The target was a DUF982 domain-containing protein from Hyphomicrobiales.

Target sequence: MTQGWFSRPVEVAVGVAGSIRHISNAQQAVELLTGQWRDAGSVLHGAALRACRRAMTGDVPADNAREAFISAAREAHVLIE

Starting antibody Fv, numbered sequentially along each chain: VH: QVQLQESGPGLVKPSETLSLTCTVSGFIDDDDEFHWVRQAPGKGLEWLGVIYADGGTNYNTPFTSRLTISVDTSKNQFSLKLSSVTAADTAVYYCARGGRGPLEHWGQGTLVTVSS VL: EIVLTQSPDFQSVTPKEKVTITCRASQSVGSSLHWYQQKPDQSPKLLIKHATTLVSGIPSRFSGSGSGTDFTLTINSLEAEDAATYYCQQALTGLVTFGQGTKLEIK

Predicted complex (target, then binder):
Amino acid sequence: MTQGWFSRPVEVAVGVAGSIRHISNAQQAVELLTGQWRDAGSVLHGAALRACRRAMTGDVPADNAREAFISAAREAHVLIE
Amino acid sequence: QVQLQESGPGLVKPSETLSLTCTVSGFIDDDDEFHWVRQAPGKGLEWLGVIYADGGTNYNTPFTSRLTISVDTSKNQFSLKLSSVTAADTAVYYCARGGRGPLEHWGQGTLVTVSS
Amino acid sequence: EIVLTQSPDFQSVTPKEKVTITCRASQSVGSSLHWYQQKPDQSPKLLIKHATTLVSGIPSRFSGSGSGTDFTLTINSLEAEDAATYYCQQALTGLVTFGQGTKLEIK
């Protein structure tokens, strides 16, 4: 398994204070998605988790997982655009 | 090497339930996804839904009230039930294996005709 | 809901010529776009995955390009056996959509 490095990081707001985190790979995205995620269990959340885990195994390109993670982060209102 | 084969009745009466089974030969892993796709005569491909290895499902929006996809892992089979069919449900029905982005393996397809 | 629109719907083409088919997504799918060939009375066959990756066993005259919303399938020197209907497909959101199809016939 690899970390699944993105070509560009994804910036997200975390915690009550809205601290900005730079998510640079699929492993970091999985850690965030499996933590306290606002929309856990939604279709987009599930798609992001599956894509990121598959990027770590090499079954899916990492930047495809990046796009899936962005969609989930936008739904959860944590994406910094 | 994965092979998929659809089976079920070729003729279904209006208002009844269309029921199909896909038998999967070969290795199935936790990342496999199994899809149903149909194609009305002379028309394009229409995705119906997916079942994941854990039994979770996603259905295409127009079918959420009529469609059930289920899996029997002990038999390497997954199934489609589409209730309250009309002539508009006449199509070739395909099962397909995904899980790595594309639908990599497809069955041969089976024609289901909805007619009195 | 991601809609894929292909162009053209139908094209009559001469052997040995270059053929270009486009697929436009209603919102970005990154590179999560795949191309299929379907010949009459056959199931679809995967040609190109992840926008640009040629599937093993597919002739090198097929290629894919694009990312985001605009994608192209190219057949560089058309063979008679390439007469078929071609579909693009995305699965970025966990819900699958197909383009409406592009039918190629030989003149």
């Amino acid at each position: 398994m690899t970390q699944g490095w993105f070509s560009r990081p994804v910036e997200v707001a975390v915690g009550v204070a809205g601290s900005i985190r730079h998510i640079s790979n699929a492993q970091q995205a999985v850690e965030l998605l499996t933590g306290q995620w606002r929309d856990a269990g939604s279709v987009l959340h599930g798609a992001a988790l599956r894509a990121c885990r598959r990027a770590m195994t090499g079954d899916v390109p990492a930047d495809n997982a990046r796009e899936a993670f962005i969609s989930a982060a936008r739904e959860a209102h944590v994406l910094i655009e | 090497q994965v092979q998929l084969q659809e089976s079920g009745p070729g003729l279904v009466k209006p208002s009844e339930t269309l029921s199909l089974t896909c038998t999967v030969s070969g290795f199935i892993d936790d990342d496999d996804e199994f899809h149903w796709v149909r194609q009305a005569p002379g028309k394009g491909l229409e995705w119906l839904g997916v079942i994941y290895a854990d039994g979770g499902t996603n259905y295409n929006t127009p079918f959420t009230s009529r469609l059930t996809i289920s899996v029997d892992t002990s038999k390497n089979q997954f199934s489609l039930k589409l209730s309250s069919v009309t002539a508009a449900d006449t199509a070739v029905y395909y099962c397909a294996r995904g899980g790595r982005g594309p639908l990599e393996h497809w069955g041969q397809g089976t024609l289901v005709t909805v007619s009195s | 809901e991601i809609v894929l629109t292909q162009s053209p719907d139908f094209q009559s083409v001469t052997p040995k010529e270059k053929v270009t088919i486009t697929c436009r997504a209603s919102q970005s799918v990154g590179s999560s776009l795949h191309w299929y060939q379907q010949k009459p009375d056959q199931s679809p066959k995967l040609l190109i995955k992840h926008a640009t990756t040629l599937v093993s066993g597919i002739p090198s005259r097929f290629s894919g390009s694009g990312s985001g919303t605009d994608f192209t399938l190219t057949i560089n020197s058309l063979e008679a056996e390439d007469a078929a209907t071609y579909y693009c497909q995305q699965a970025l959101t966990g819900l699958v959509t197909f383009g409406q199809g592009t039918k190629l016939e030989i003149k």

All structures and binding outcomes described here are predictions, with no experimental measurement behind them.

The first variant changed G to L at position H:99, in CDR-H3 (H: and L: mark the binder's heavy and light chains, and target residues carry no prefix). The edit was predicted to be severely damaging. H:G99 had made a backbone hydrogen bond to target R54, and with leucine in its place the complex could not be modelled with confidence. Glycine takes up little room and allows backbone angles that other residues disfavor, so either property may have been needed this close to R54. The starting design remained the baseline.

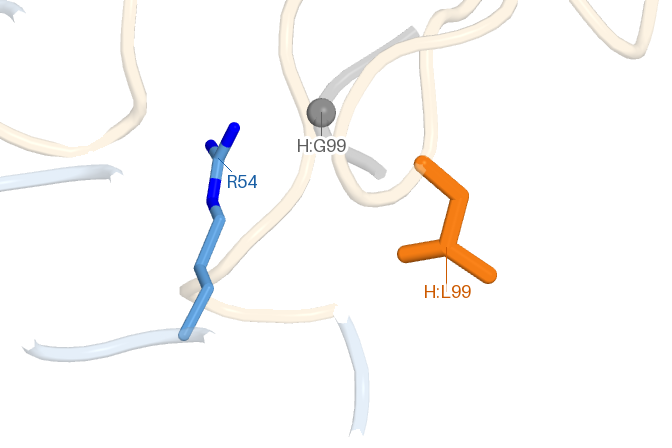
The G to L edit at H:99 is shown near target R54, with the old residue in gray, the new one in orange and the target in blue. Each close-up shows one of several predicted models, with close polar atoms joined by dashes; only those that persist from model to model count as bonds in the text.

An edit of G to A at position L:94, in CDR-L3, made the modelled interaction much weaker. The glycine had only grazed target A47, yet the alanine variant had no reliable binding arrangement. So slight a contact does not explain the loss, although the loop may have depended on a glycine conformation or lacked space for a methyl group. The edit was discarded.

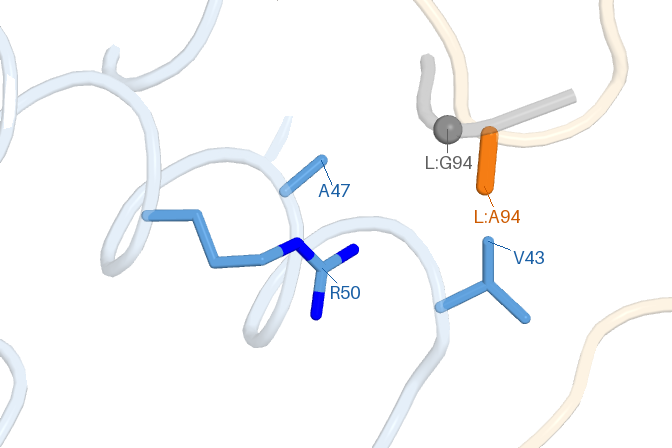
The G to A edit at L:94 is overlaid on the baseline pose beside target V43, A47 and R50.

In CDR-L1, S to R at position L:32 was predicted to destabilize the complex greatly. The serine had formed a hydrogen bond with target N64, whereas the arginine variant could not be placed on the target with any certainty. Arginine can also donate hydrogen bonds, but it does so from the end of a long, positively charged side chain, which may not have suited a site within serine's reach. The baseline was kept.

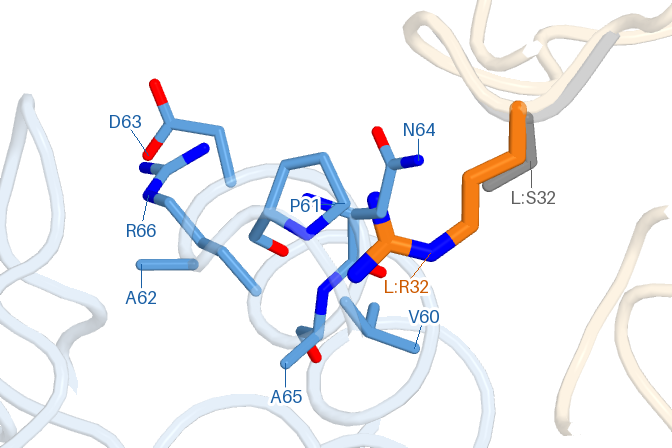
The S to R edit at L:32 is overlaid on the baseline pose beside the target stretch from V60 to R66.

The variant with T to S at position L:93, in CDR-L3, was far inferior by the score. Threonine had rested against target L44, and the serine variant gave no dependable model of the complex. Serine retains threonine's hydroxyl but lacks its methyl group, which suggested that the nonpolar part of the side chain mattered against this helical leucine. Threonine stayed.

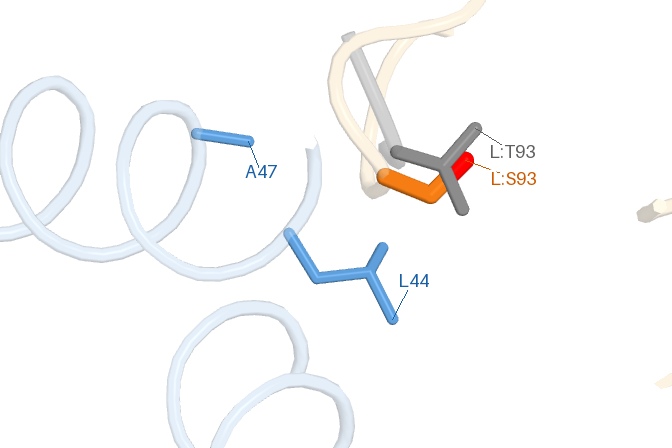
The T to S edit at L:93 is shown with target L44 and A47.

Changing D to S at position H:31, in CDR-H1, was predicted to be tolerated, with essentially no change from the baseline. Aspartate had made a backbone hydrogen bond to target R54 while lying near the like charge of target D59. Serine preserved the bond and removed the charge. That this brought no gain suggested that any repulsion was mild, or was offset by attraction to R54. The edit was not carried forward.

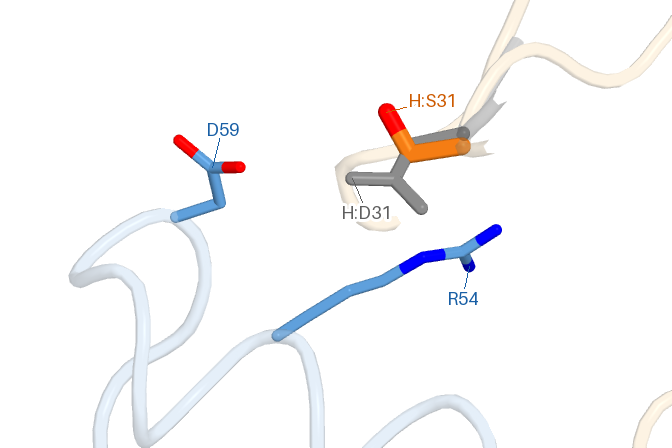
The D to S edit at H:31 is shown with target R54 and D59.

An edit of R to S at position H:100, in CDR-H3, was predicted to be advantageous. Both residues lay against D59, in a target loop, so the contacts alone did not account for the gain. One possibility is that serine supplied the contact without the cost of immobilizing a long side chain and partly stripping water from its charge. This variant became the baseline.

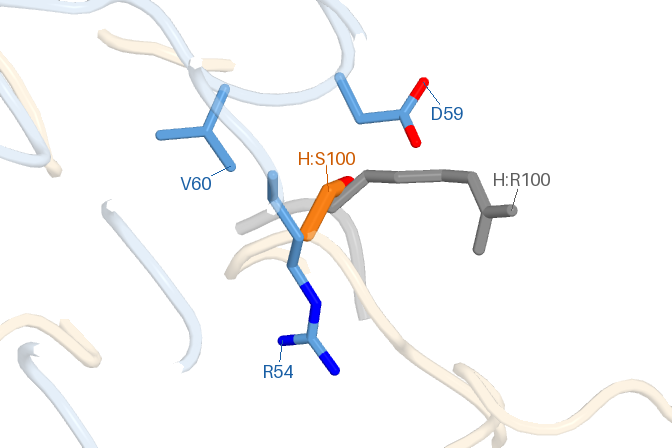
The R to S edit at H:100 is shown with target R54, D59 and V60.

On that baseline, S to K at position L:32 made the modelled interaction far weaker. Where serine had hydrogen-bonded to target N64, lysine left no trustworthy pose to inspect. Lysine shares arginine's positive charge and much of its length, so these two variants could not distinguish a problem of charge from one of size. The edit was dropped.

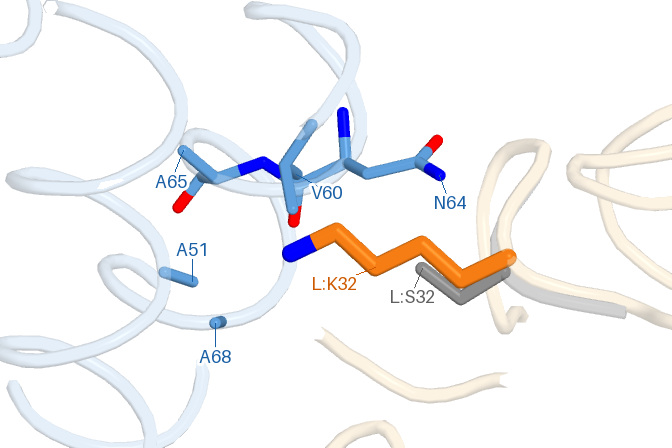
The S to K edit at L:32 is overlaid on the baseline pose among target A51, V60, N64, A65 and A68.

The edit of E to K at position H:33, in CDR-H1, was predicted to be highly damaging. Glutamate had lain alongside target R54 and formed a salt bridge with it. The lysine variant yielded no convincing complex, plausibly because reversing the charge replaced an attraction with a repulsion between positive side chains. The baseline kept its glutamate.

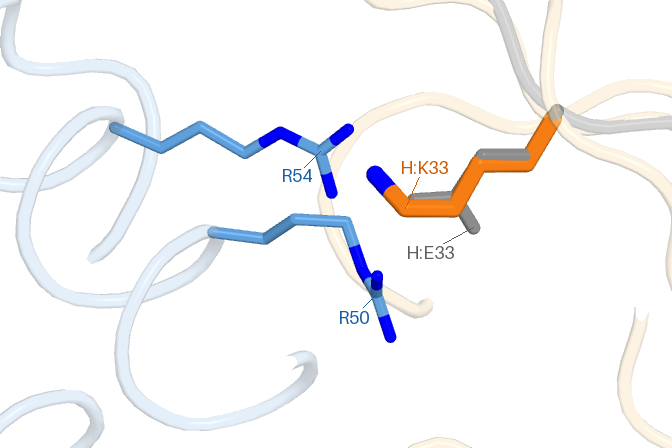
The E to K edit at H:33 is overlaid on the baseline pose near target R50 and R54.

With E to S at position H:33, the variant was inferior to the baseline by the score, though by less than the lysine variant. Serine made no lasting contact with the target, so the packing and salt bridge with R54 were gone. Elsewhere, H:D31 no longer sat close to target D59, and L:S32 lost its hydrogen bond to target N64. Taken together, the two edits at H:33 suggested that removing the acid was costly and reversing its charge more so. Glutamate was again retained.

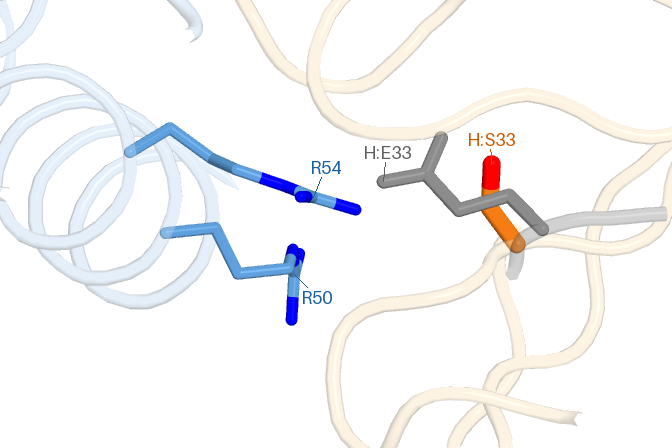
The E to S edit at H:33 is shown with target R50 and R54.

Changing S to F at position L:32 was predicted to destabilize the complex severely. The phenyl ring could not reproduce serine's hydrogen bond to target N64, and the variant's position on the target was left uncertain. Because phenylalanine is neutral, positive charge could not be the whole explanation at this site. Bulk was the feature it shared with arginine and lysine, and the likelier common cause. The baseline was unchanged.

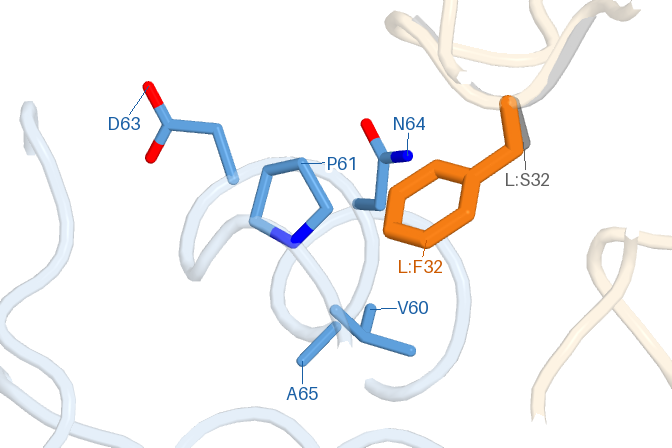
The S to F edit at L:32 is overlaid on the baseline pose near target V60, P61, D63, N64 and A65.

The modelled interaction got weaker with S to W at position H:100. Serine had touched target D59, whereas tryptophan spread over target R50, A51, R54 and V60. At the same time, neighboring H:G99 lost its backbone hydrogen bond to R54. The large ring may have gained its packing by disturbing the fit of the loop, illustrating that a broader contact need not be a more favorable one. Serine was kept.

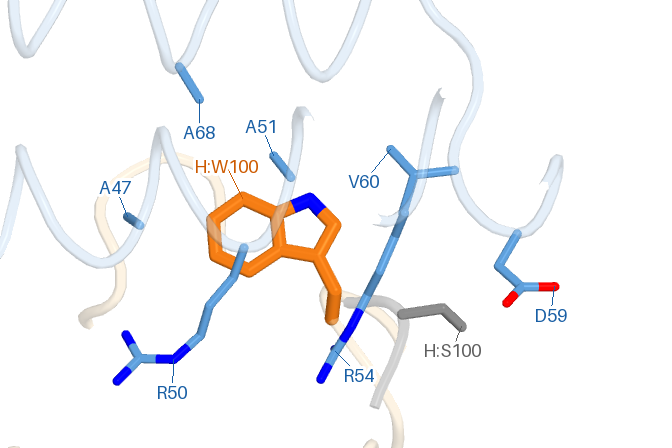
The S to W edit at H:100 is shown with nearby target residues including R50, A51, R54, D59 and V60.

The edit of T to S at position L:93 was then repeated on the baseline carrying H:S100, and was again predicted to be very damaging. This time the contacts could be examined. Threonine's packing against target L44 gave way to glancing contacts with V43, L44 and A47, and L:L95 no longer rested on target V43. Removing a single methyl group thus appeared to loosen CDR-L3 across this nonpolar patch. The edit was set aside.

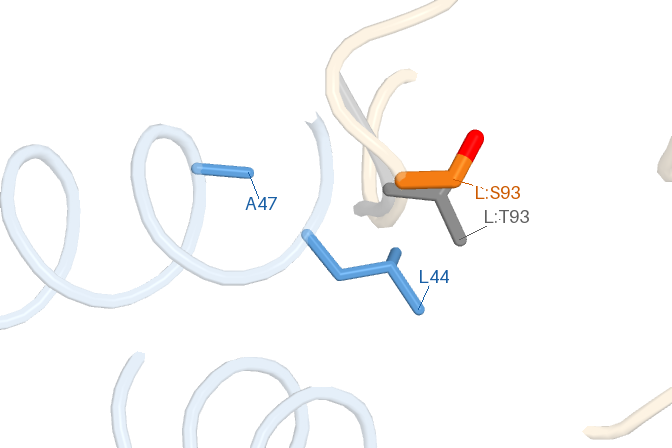
The T to S edit at L:93 is shown beside target L44 and A47.

In the same loop, L to M at position L:95 gave a variant that was inferior by the score. Both side chains met target V43, so no lost contact explained the difference. Branched leucine may have fitted the valine more snugly than the linear, more flexible methionine. Leucine remained in the baseline.

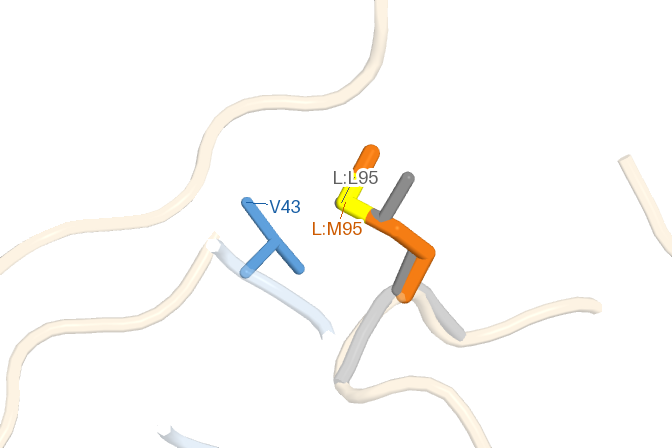
The L to M edit at L:95 is shown with target V43.

An edit of S to V at position H:100 was predicted to destabilize the complex. Like tryptophan, valine exchanged the contact with target D59 for packing against R50, A51, R54 and V60, and the backbone hydrogen bond from H:G99 to R54 disappeared. The same pattern from side chains of such different sizes suggested that nonpolar residues here settled into a different site at the expense of that bond. The edit was not kept.

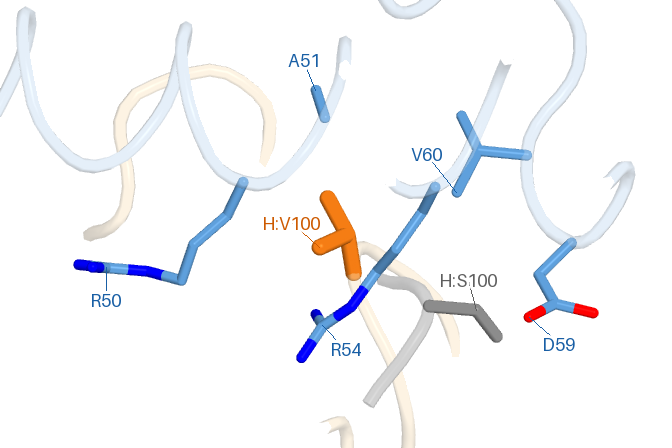
The S to V edit at H:100 is shown with target R50, A51, R54, D59 and V60.

With G to A at position L:30, in CDR-L1, the modelled interaction became much stronger. Glycine had only brushed target E67, whereas alanine sat against both N64 and E67, about a turn apart on a target helix. The hydrogen bond between L:S32 and N64 also changed to one involving the backbone. The added methyl probably filled a small gap, and may also have steadied the loop. Unlike the same substitution at L:94, this edit was carried forward, joining H:S100 in the baseline.

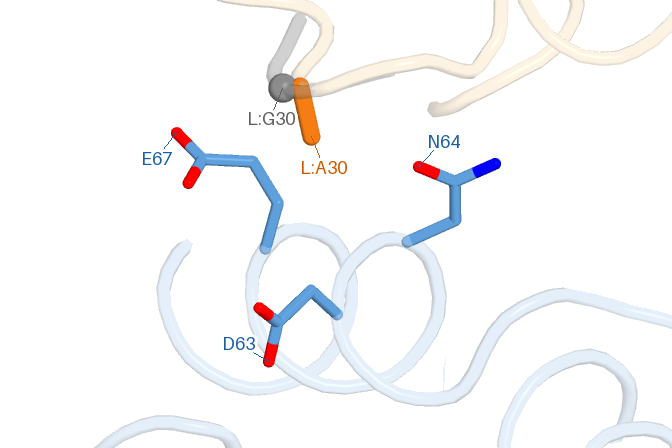
The G to A edit at L:30 is shown with target D63, N64 and E67.

The edit of S to R at position H:100, restoring the starting residue, was predicted to be damaging. Arginine preserved the packing against target D59 and even added a salt bridge to it, so the contacts did not explain the outcome. A salt bridge can fail to repay the cost of ordering and desolvating its partners, which may have been the case here. Serine, now favored over arginine in two backgrounds, was retained.

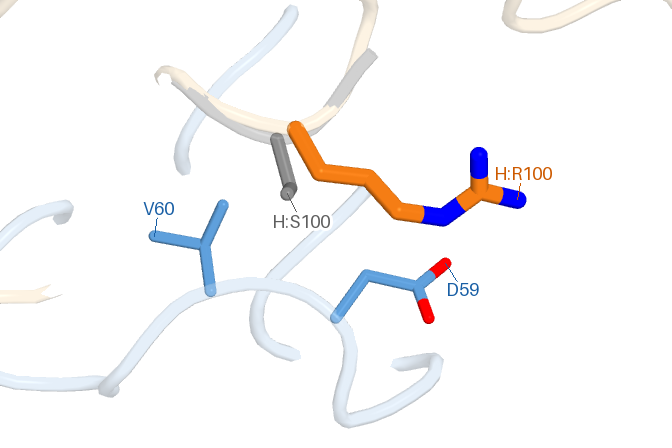
The S to R edit at H:100 is shown with target D59 and V60.

Changing S to D at position L:32 was predicted to stabilize the complex. Serine had packed against target N64 and made a backbone hydrogen bond to it, while aspartate made only marginal contact, so the gain was not explained by this residue's own contacts. Aspartate is compact, consistent with the apparent size limit at this position, and its charge or its influence on loop shape may have helped. It was tried only in the presence of L:A30. The edit was accepted.

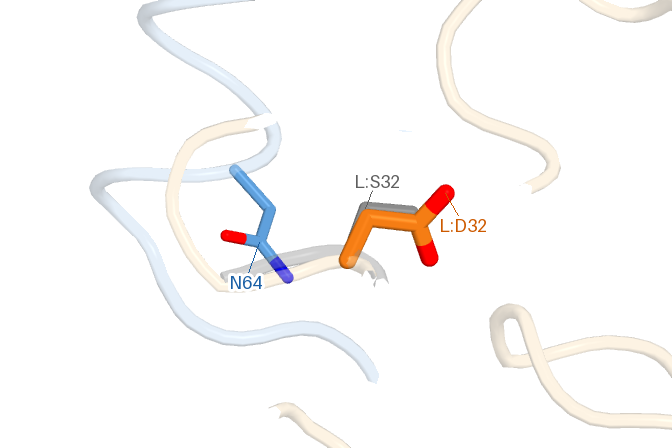
The S to D edit at L:32 is shown with target N64.

This variant was the best of the series and was far superior to the starting design by the score. It combined R to S at position H:100, G to A at position L:30 and S to D at position L:32, and its interface was predicted with confidence.

Final sequence: VH: QVQLQESGPGLVKPSETLSLTCTVSGFIDDDDEFHWVRQAPGKGLEWLGVIYADGGTNYNTPFTSRLTISVDTSKNQFSLKLSSVTAADTAVYYCARGGSGPLEHWGQGTLVTVSS VL: EIVLTQSPDFQSVTPKEKVTITCRASQSVASDLHWYQQKPDQSPKLLIKHATTLVSGIPSRFSGSGSGTDFTLTINSLEAEDAATYYCQQALTGLVTFGQGTKLEIK

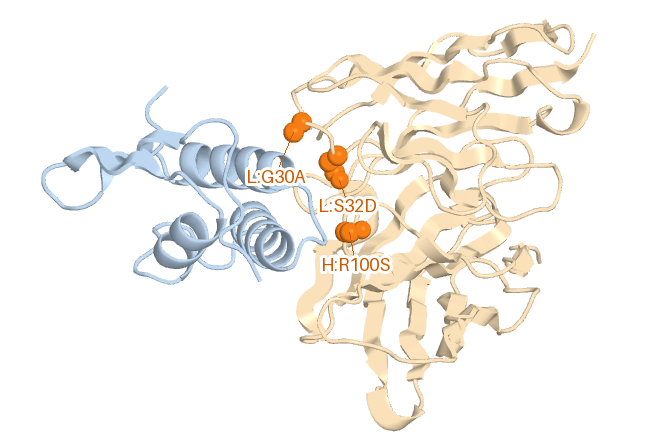
The whole final complex is shown with the target in pale blue, the binder in pale orange and the side chains that differ from the start as orange spheres.

Around target R50 and R54, the predictions favored an acidic heavy-chain surface and small residues in CDR-H3. In the final model, H:E33 and H:D31 formed salt bridges with R54, although only the glutamate had proved sensitive to replacement. H:D31 and H:G99 made backbone hydrogen bonds to the same arginine, while H:Y52, which was never varied, packed and hydrogen-bonded with R50. Glycine was preferred to leucine at H:99, and small, polar serine was the preferred partner for target D59 at H:100.

At target V43 and L44, the predictions favored closely fitted nonpolar groups, supplied by threonine at L:93 and leucine at L:95 with glycine between them. Around target N64 and E67, they favored compact side chains, namely alanine at L:30 and aspartate at L:32. Untested positions completed the modelled interface: H:N58 lay against target V43, L:H50 against P61, and L:L92 against N64, E67 and A68, while L:S28 and L:S31 hydrogen-bonded to E67 and N64, respectively.

The predictions argued against removing or reversing the charge at H:33, enlarging the glycines at H:99 and L:94, trimming L:T93, replacing L:L95 with methionine, adding bulk at L:32, and placing arginine or a nonpolar residue at H:100. Overall, they favored a binder that met R54 with an acid and a close-lying backbone, and fitted the target's helices with side chains of modest size.